User: What is the target, and where does the binder sit?

Reply: It is a DUF664 domain-containing protein from Halobacillus, possibly just one domain of it. The binder, a nanobody, sits against helices and neighboring loops. The structures and binding effects described here are computed, so however plausible, they remain unmeasured.

User: Here are the sequences, each numbered sequentially, without antibody numbering.

Target: MALIFYEVESEKAFTSKIGELVWMMNHVRSVTVEEVRYLTVEALDQREDGGNSIGALLLHTAAIEYVHQVISFEHRDLNEKEAEQWGAALTLGEDAAEAIHSRPASFYIKQLEDVRSGTLERLKEKGDEWLFEQRTWPNGLVHNPYYLWFHVMEDEINHRGQIRALVRKSKSMN

Starting nanobody: QVQLQESGGGLVQAGGSLRLSCAASGNNVFLLLMGWYRQAPGKEREFVAAIMFDGDTNYADSVKGRFTISRDNAKNTVYLQMNSLKPEDTAVYYCASLISLYWGQGTQVTVSS

The two are predicted to dock like this:
Amino acid sequence: MALIFYEVESEKAFTSKIGELVWMMNHVRSVTVEEVRYLTVEALDQREDGGNSIGALLLHTAAIEYVHQVISFEHRDLNEKEAEQWGAALTLGEDAAEAIHSRPASFYIKQLEDVRSGTLERLKEKGDEWLFEQRTWPNGLVHNPYYLWFHVMEDEINHRGQIRALVRKSKSMN
Amino acid sequence: QVQLQESGGGLVQAGGSLRLSCAASGNNVFLLLMGWYRQAPGKEREFVAAIMFDGDTNYADSVKGRFTISRDNAKNTVYLQMNSLKPEDTAVYYCASLISLYWGQGTQVTVSS
Repeated sequence: MALIFYEVESEKAFTSKIGELVWMMNHVRSVTVEEVRYLTVEALDQREDGGNSIGALLLHTAAIEYVHQVISFEHRDLNEKEAEQWGAALTLGEDAAEAIHSRPASFYIKQLEDVRSGTLERLKEKGDEWLFEQRTWPNGLVHNPYYLWFHVMEDEINHRGQIRALVRKSKSMN
Repeated sequence: QVQLQESGGGLVQAGGSLRLSCAASGNNVFLLLMGWYRQAPGKEREFVAAIMFDGDTNYADSVKGRFTISRDNAKNTVYLQMNSLKPEDTAVYYCASLISLYWGQGTQVTVSS
């Protein structure tokens, strides 16, 4: 048996601060996946009035991470194919309800894994100094990649709270 | 190819309100950071407000509390609600995509005293 450690450490294959960031991102993701991995298609599709399904929120999580790849590594908007692929998940609401349904948990988990694989490939190419590169959008807002990747975790944790509420409601109907 | 089209400008008395709209058109358009700039005669274009695709907003100090930016991602439209207008708000207002730097043609707002 392995002890569960709640000690942030730098993941190998990355520089020190990036490796710590990756550890935190992977920990957050592992909790998300455990919330949903055994859910049925019906549970994943269930919506409250005016709300989003668990499936939509999972694909949204993948889409948010993908957008931050584009922003942080490539400094651009989504192209047409990316907008077609991710737009409903980013918009949420009725567009998401129409486009995102009838998929098993394995579909959403694979989307999350595929996007994360791309993130990790790009982060391996960076050193810690990259995290602190000061950037300014045309409106004068200052940010750096470290904030952007912290924000990806922040968004996932927030939506995981929404997912947990839906899971509790699903179980109470048994 | 993305095109931005502003509407909703006009003449209004000080203390009044206007709502500007900016519609983005193009195939499969999803713009991550949208904003409003304005340019008064003889002055440089200045930042007014910006909004991220996820709803986070930022405002110039001169308009905080009076102006509200919002967006409808399904319609590819960004709005600027302008309340408590002052003569110094008189300008041509431009909609912009701030990462890819697309600009609209502008809409005139004139605030009379």

The first variant changes the nanobody's N to G at position 28 and S to L at position 100. What happens?

Reply: Predicted affinity decreases sharply. N28 in CDR1 originally rests against target E80, while S100 in CDR3 hydrogen bonds to target D77 through both backbone and side chain. Leucine cannot make that side-chain bond, but the variant has no reliable placement, so the cause is uncertain.

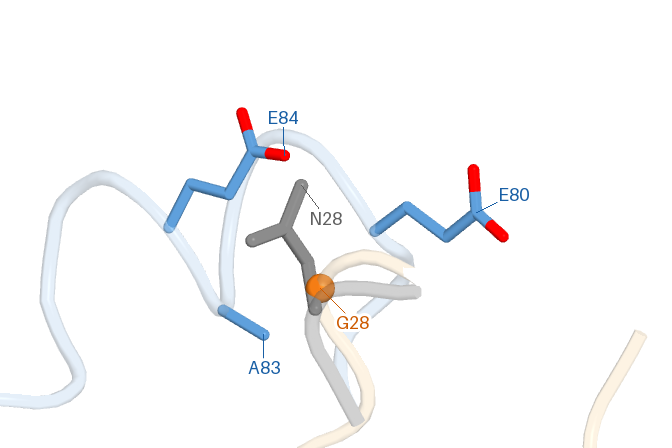
N to G at position 28 near target E80, A83 and E84, with the old side chain gray, the new orange and target residues blue. The close-ups each come from a single predicted structure, whose polar contacts are dashed; some don't hold up in repeat predictions, and the text doesn't count them.

User: What about V to G at position 29 with N to F at position 58?

Reply: Predicted affinity increases, making this the working design. V29 grazes target A83, whereas G29 lightly brushes L78 through E80 as well. In CDR2, F58 keeps asparagine's contact with target L141. Binder F30 gains contact and a backbone hydrogen bond with target L78, and framework N73 now bonds to target T91. Glycine may let CDR1 settle closer, though either substitution could contribute.

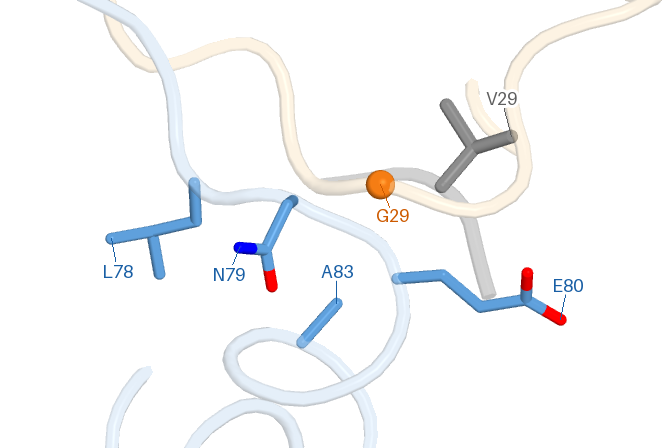
V to G at position 29, with target L78, N79, E80 and A83.

User: And L to F at position 32 with I to Y at position 99?

Reply: This variant is far less likely to bind, by the model. In the working design, L32 nestles against target V67, I71, D77 and L78, and I99 against I71, R76 and W137. Larger rings may crowd these spaces, but no dependable structure emerges to show it.

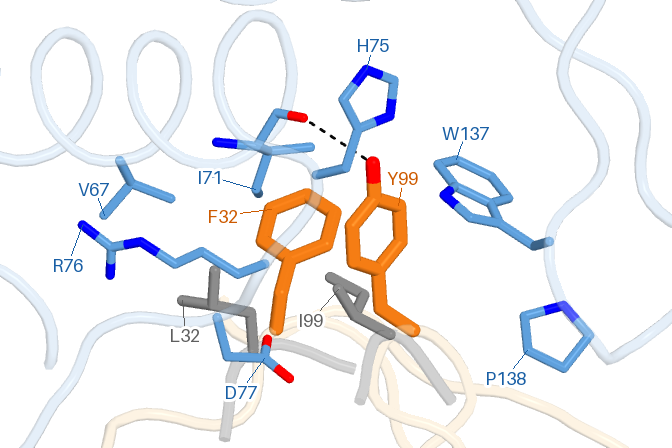
L to F at position 32 and I to Y at position 99, near target V67, I71, D77 and W137.

User: Next, N to A at position 28 and L to F at position 98?

Reply: The pair increases predicted affinity and is carried forward. A28 gives up asparagine's hydrogen bond to target E80 and only skims L78, while binder N27 picks up contact with E80. F98 lies against target P138 as leucine did, and aromatic rings often suit proline. Yet binder Y37 loses target N139 and binder L101 loses P138, so the contacts do not clearly explain the gain.

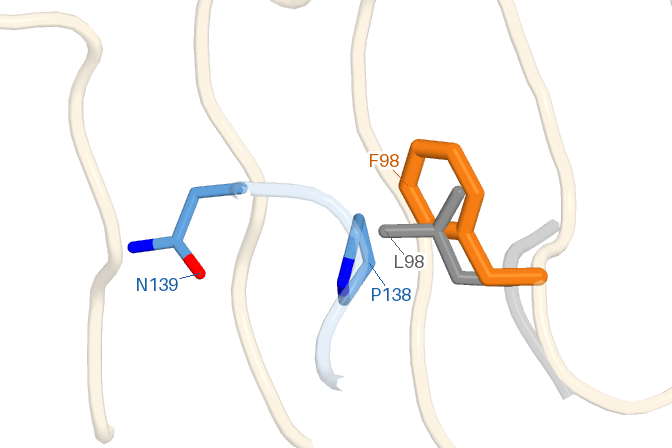
L to F at position 98, beside target P138 and N139.

User: How about D to A at position 54 and F to Y at position 58?

Reply: Predicted affinity decreases. D54's faint contact with target H151 disappears with alanine. F58, which in the working design now leans on target W137 and N139, gives way to a tyrosine touching L141 instead. Either loss might matter.

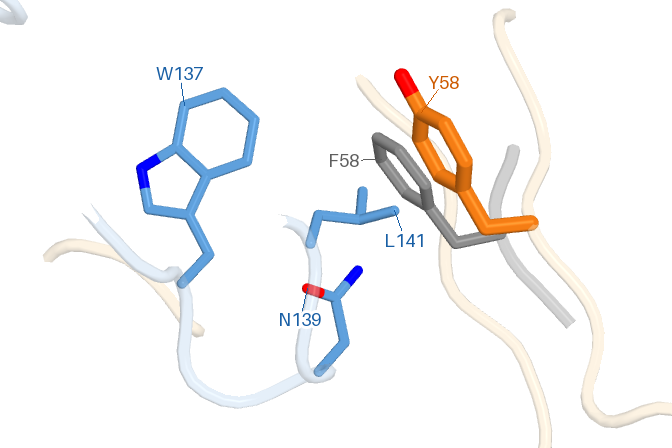
F to Y at position 58, with target W137, N139 and L141.

User: What do L to M at position 31 and F to L at position 58 do?

Reply: They make binding less likely, by the model. M31 preserves leucine's contact with target D77, and binder S97 gains a hydrogen bond to it. L58 keeps target W137 but misses N139. Tyrosine also misses N139, which hints that phenylalanine fits this design better, though neither change comes alone.

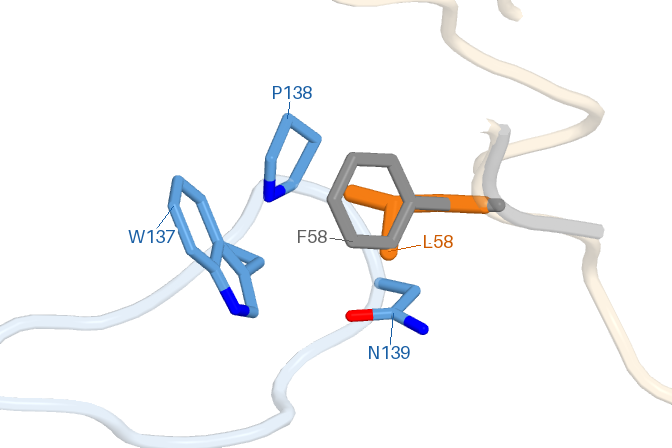
F to L at position 58, near target W137, P138 and N139.

User: Suppose F goes to H at position 98 and S to D at position 100?

Reply: There is a decrease in predicted affinity. H98 still meets target P138. D100 touches target R76 and hydrogen bonds with D77, but brings its own negative charge close to that aspartate, a plausible source of repulsion. Binder I99 also loses contact with D77.

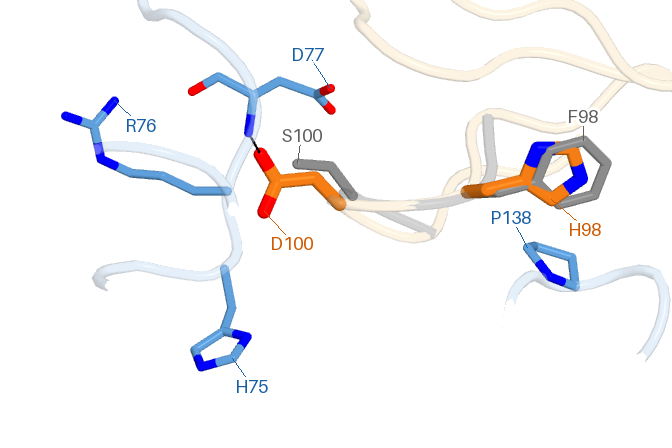
S to D at position 100 and F to H at position 98, with target R76, D77 and P138.

User: And L to R at position 32 with S to T at position 100?

Reply: Predicted affinity decreases greatly, and the model cannot settle on a complex. Arginine puts a long, charged side chain where L32 enjoys the nonpolar surface of target V67 and I71. Threonine retains the hydroxyl that S100 offers target D77 but adds a branch. I suspect arginine, without being able to separate them.

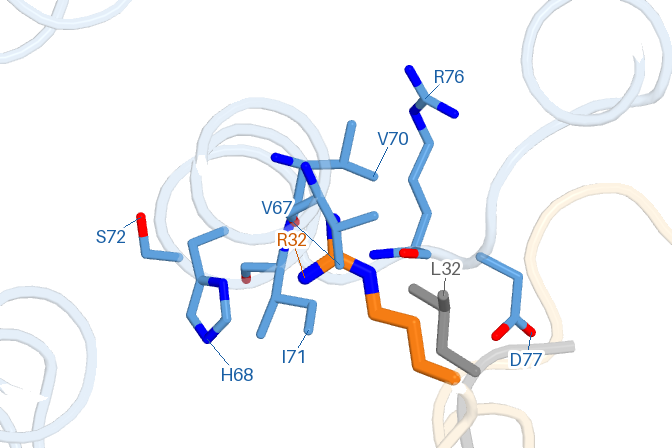
L to R at position 32, with the variant laid onto the earlier pose near target V67, I71 and D77.

User: What of G to D at position 26 and F to Y at position 30?

Reply: Predicted affinity is essentially unchanged, so the working design stays. D26, like glycine, hardly reaches target E80. Y30 keeps phenylalanine's contacts with target L78, A83, G87 and L90 and adds a hydrogen bond to T91, while binder N27 loses E80. The site appears to tolerate the extra hydroxyl.

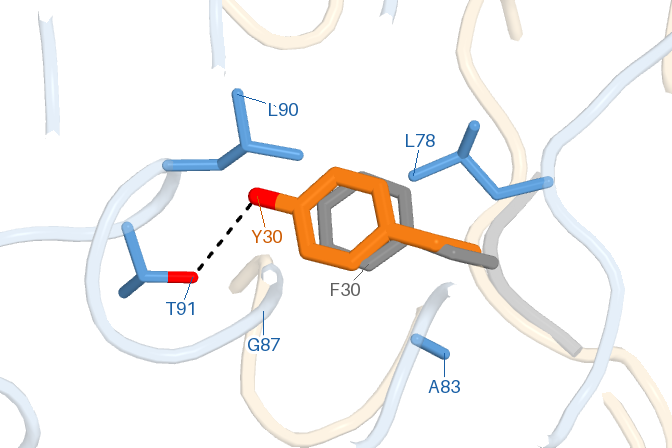
F to Y at position 30, among target L78, A83, G87, L90 and T91.

User: Then F to N at position 30 and L to F at position 33?

Reply: By the model, binding becomes much less likely. N30 holds on to target L78, including the backbone bond, but loses A83, G87 and L90. Small, polar asparagine probably cannot cover that helix face as a ring does. F33 touches target W137 just as leucine does, and binder L32 gains L78.

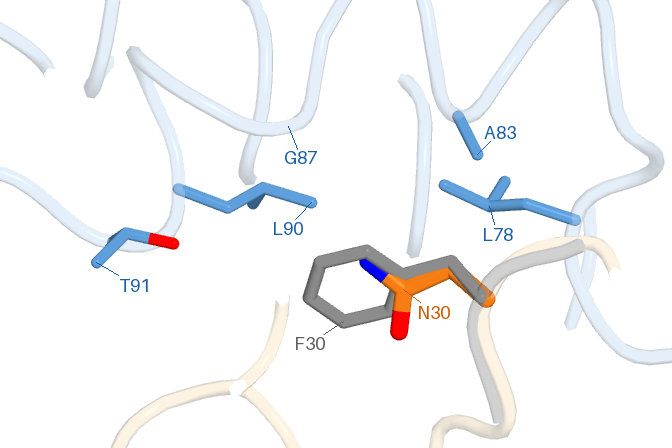
F to N at position 30, with target L78, A83, G87 and L90.

User: How does D to E at position 54 fare with S to D at position 97?

Reply: It brings a large decrease in predicted affinity, and the nanobody docks differently. E54 meets target R76 and D77, whereas D54 sits faintly against H151. D97 has no lasting contact, whereas S97 brushes target D77. Repulsion between those aspartates might disfavor the original arrangement.

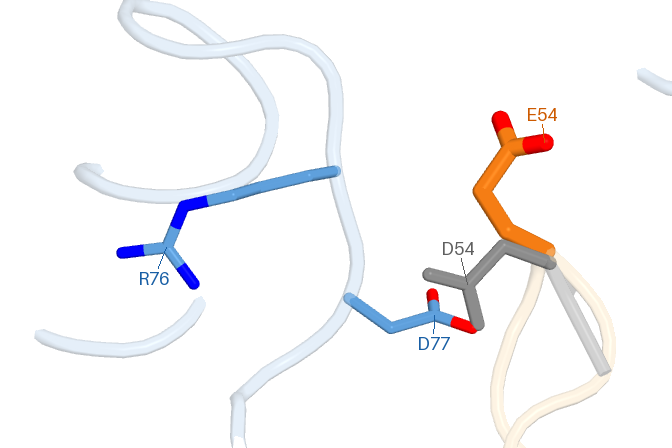
D to E at position 54 near target R76 and D77, with the old binder laid onto the new pose.

User: What about F to R at position 30 and A to V at position 50?

Reply: Predicted affinity decreases. Neither residue at CDR2 position 50 steadily touches the target. R30 keeps target L78 and hydrogen bonds to T91, and binder L32 gains L78, but the ring's contacts with A83, G87 and L90 vanish. A polar bond seems a poor trade for that coverage.

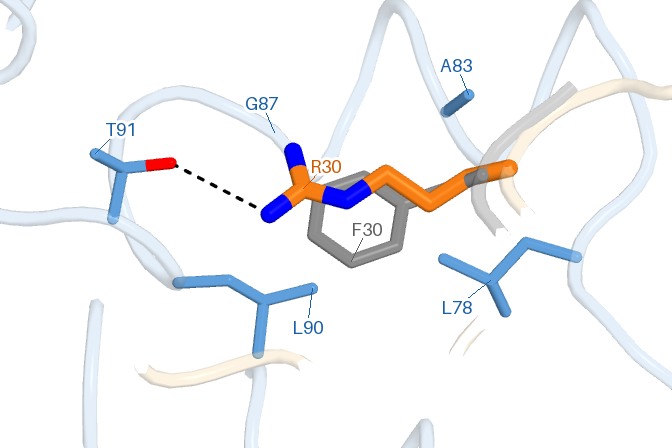
F to R at position 30, beside target L78, A83, L90 and T91.

User: And M to L at position 52 with F to K at position 53?

Reply: The variant is much less likely to bind, by the model, and its position is unresolved. M52 has no consistent contact in the working design, but F53 fits against target I64, V67 and L90. Putting charged lysine on that hydrophobic patch is the likelier cause.

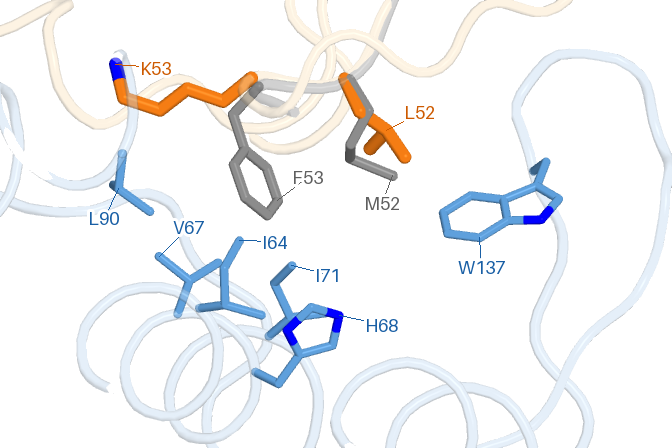
F to K at position 53 and M to L at position 52, with the variant laid onto the earlier pose near target I64, V67, L90 and W137.

User: What follows from S to H at position 97 and I to T at position 99?

Reply: Predicted affinity decreases steeply, with no trustworthy complex to inspect. Histidine adds bulk where S97 just reaches target D77, and threonine offers less nonpolar surface than I99 presents to target R76 and D77. Either could unsettle CDR3.

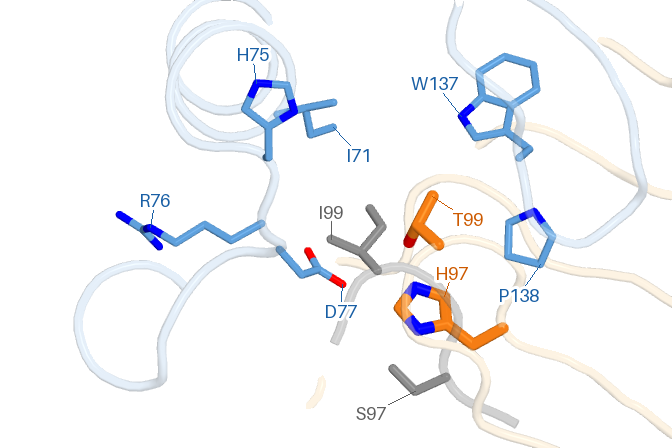
I to T at position 99 and S to H at position 97, near target I71, R76, D77 and W137.

User: And M to W at position 52 with S to N at position 100?

Reply: Predicted affinity increases, and this becomes the working design. W52 reaches target I71 and W137, which methionine no longer steadily touches. N100 keeps its backbone bond to target D77, lies against that residue and trades serine's side-chain bond for one to D77's backbone. This resembles D100 without the like charge, though the two substitutions' contributions cannot be separated.

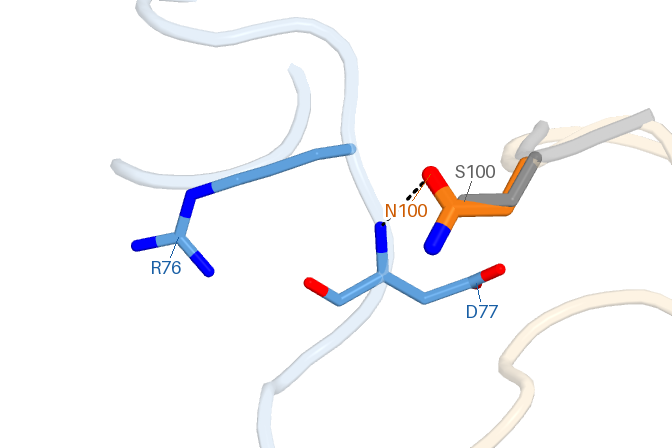
S to N at position 100, with target R76 and D77.

User: Which design is best overall?

Reply: That last variant, which is far more likely to bind than the start, by the model, and has a confidently predicted interface. It carries A28, G29, W52, F58, F98 and N100.

Final nanobody: QVQLQESGGGLVQAGGSLRLSCAASGNAGFLLLMGWYRQAPGKEREFVAAIWFDGDTFYADSVKGRFTISRDNAKNTVYLQMNSLKPEDTAVYYCASFINLYWGQGTQVTVSS

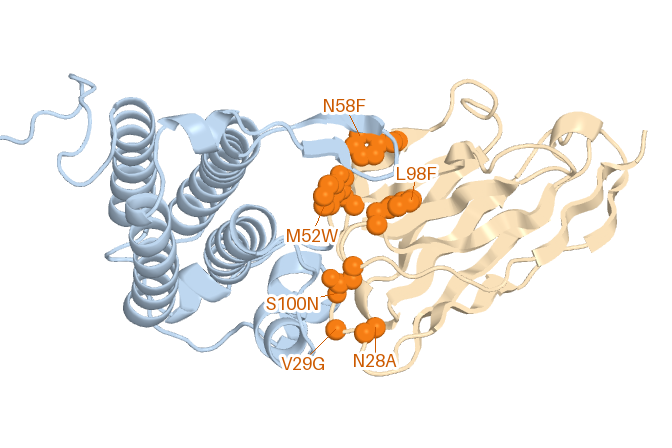
The final complex, with target pale blue, binder pale orange and side chains that differ from the start as orange spheres.

User: So what does this target want from a binder?

Reply: Since substitutions come in pairs, individual preferences are inferences. The predictions favor an aromatic ring at binder position 30, covering target L78, A83, G87 and L90, and hydrophobic L32, W52 and F53 across the patch formed by target I64, V67, I71, L90 and W137. In CDR3, they favor F98 against target P138, I99 against I71 and R76, and a neutral hydrogen-bonding residue such as N100 at D77. Small residues at binder positions 28 and 29 accompany gains, as does F58, although it makes no firm contact in the final complex.

The predictions argue against losing the ring at position 30, placing charges at 32 or 53, adding bulk at 32 and 99 together, or putting acidic side chains beside target D77.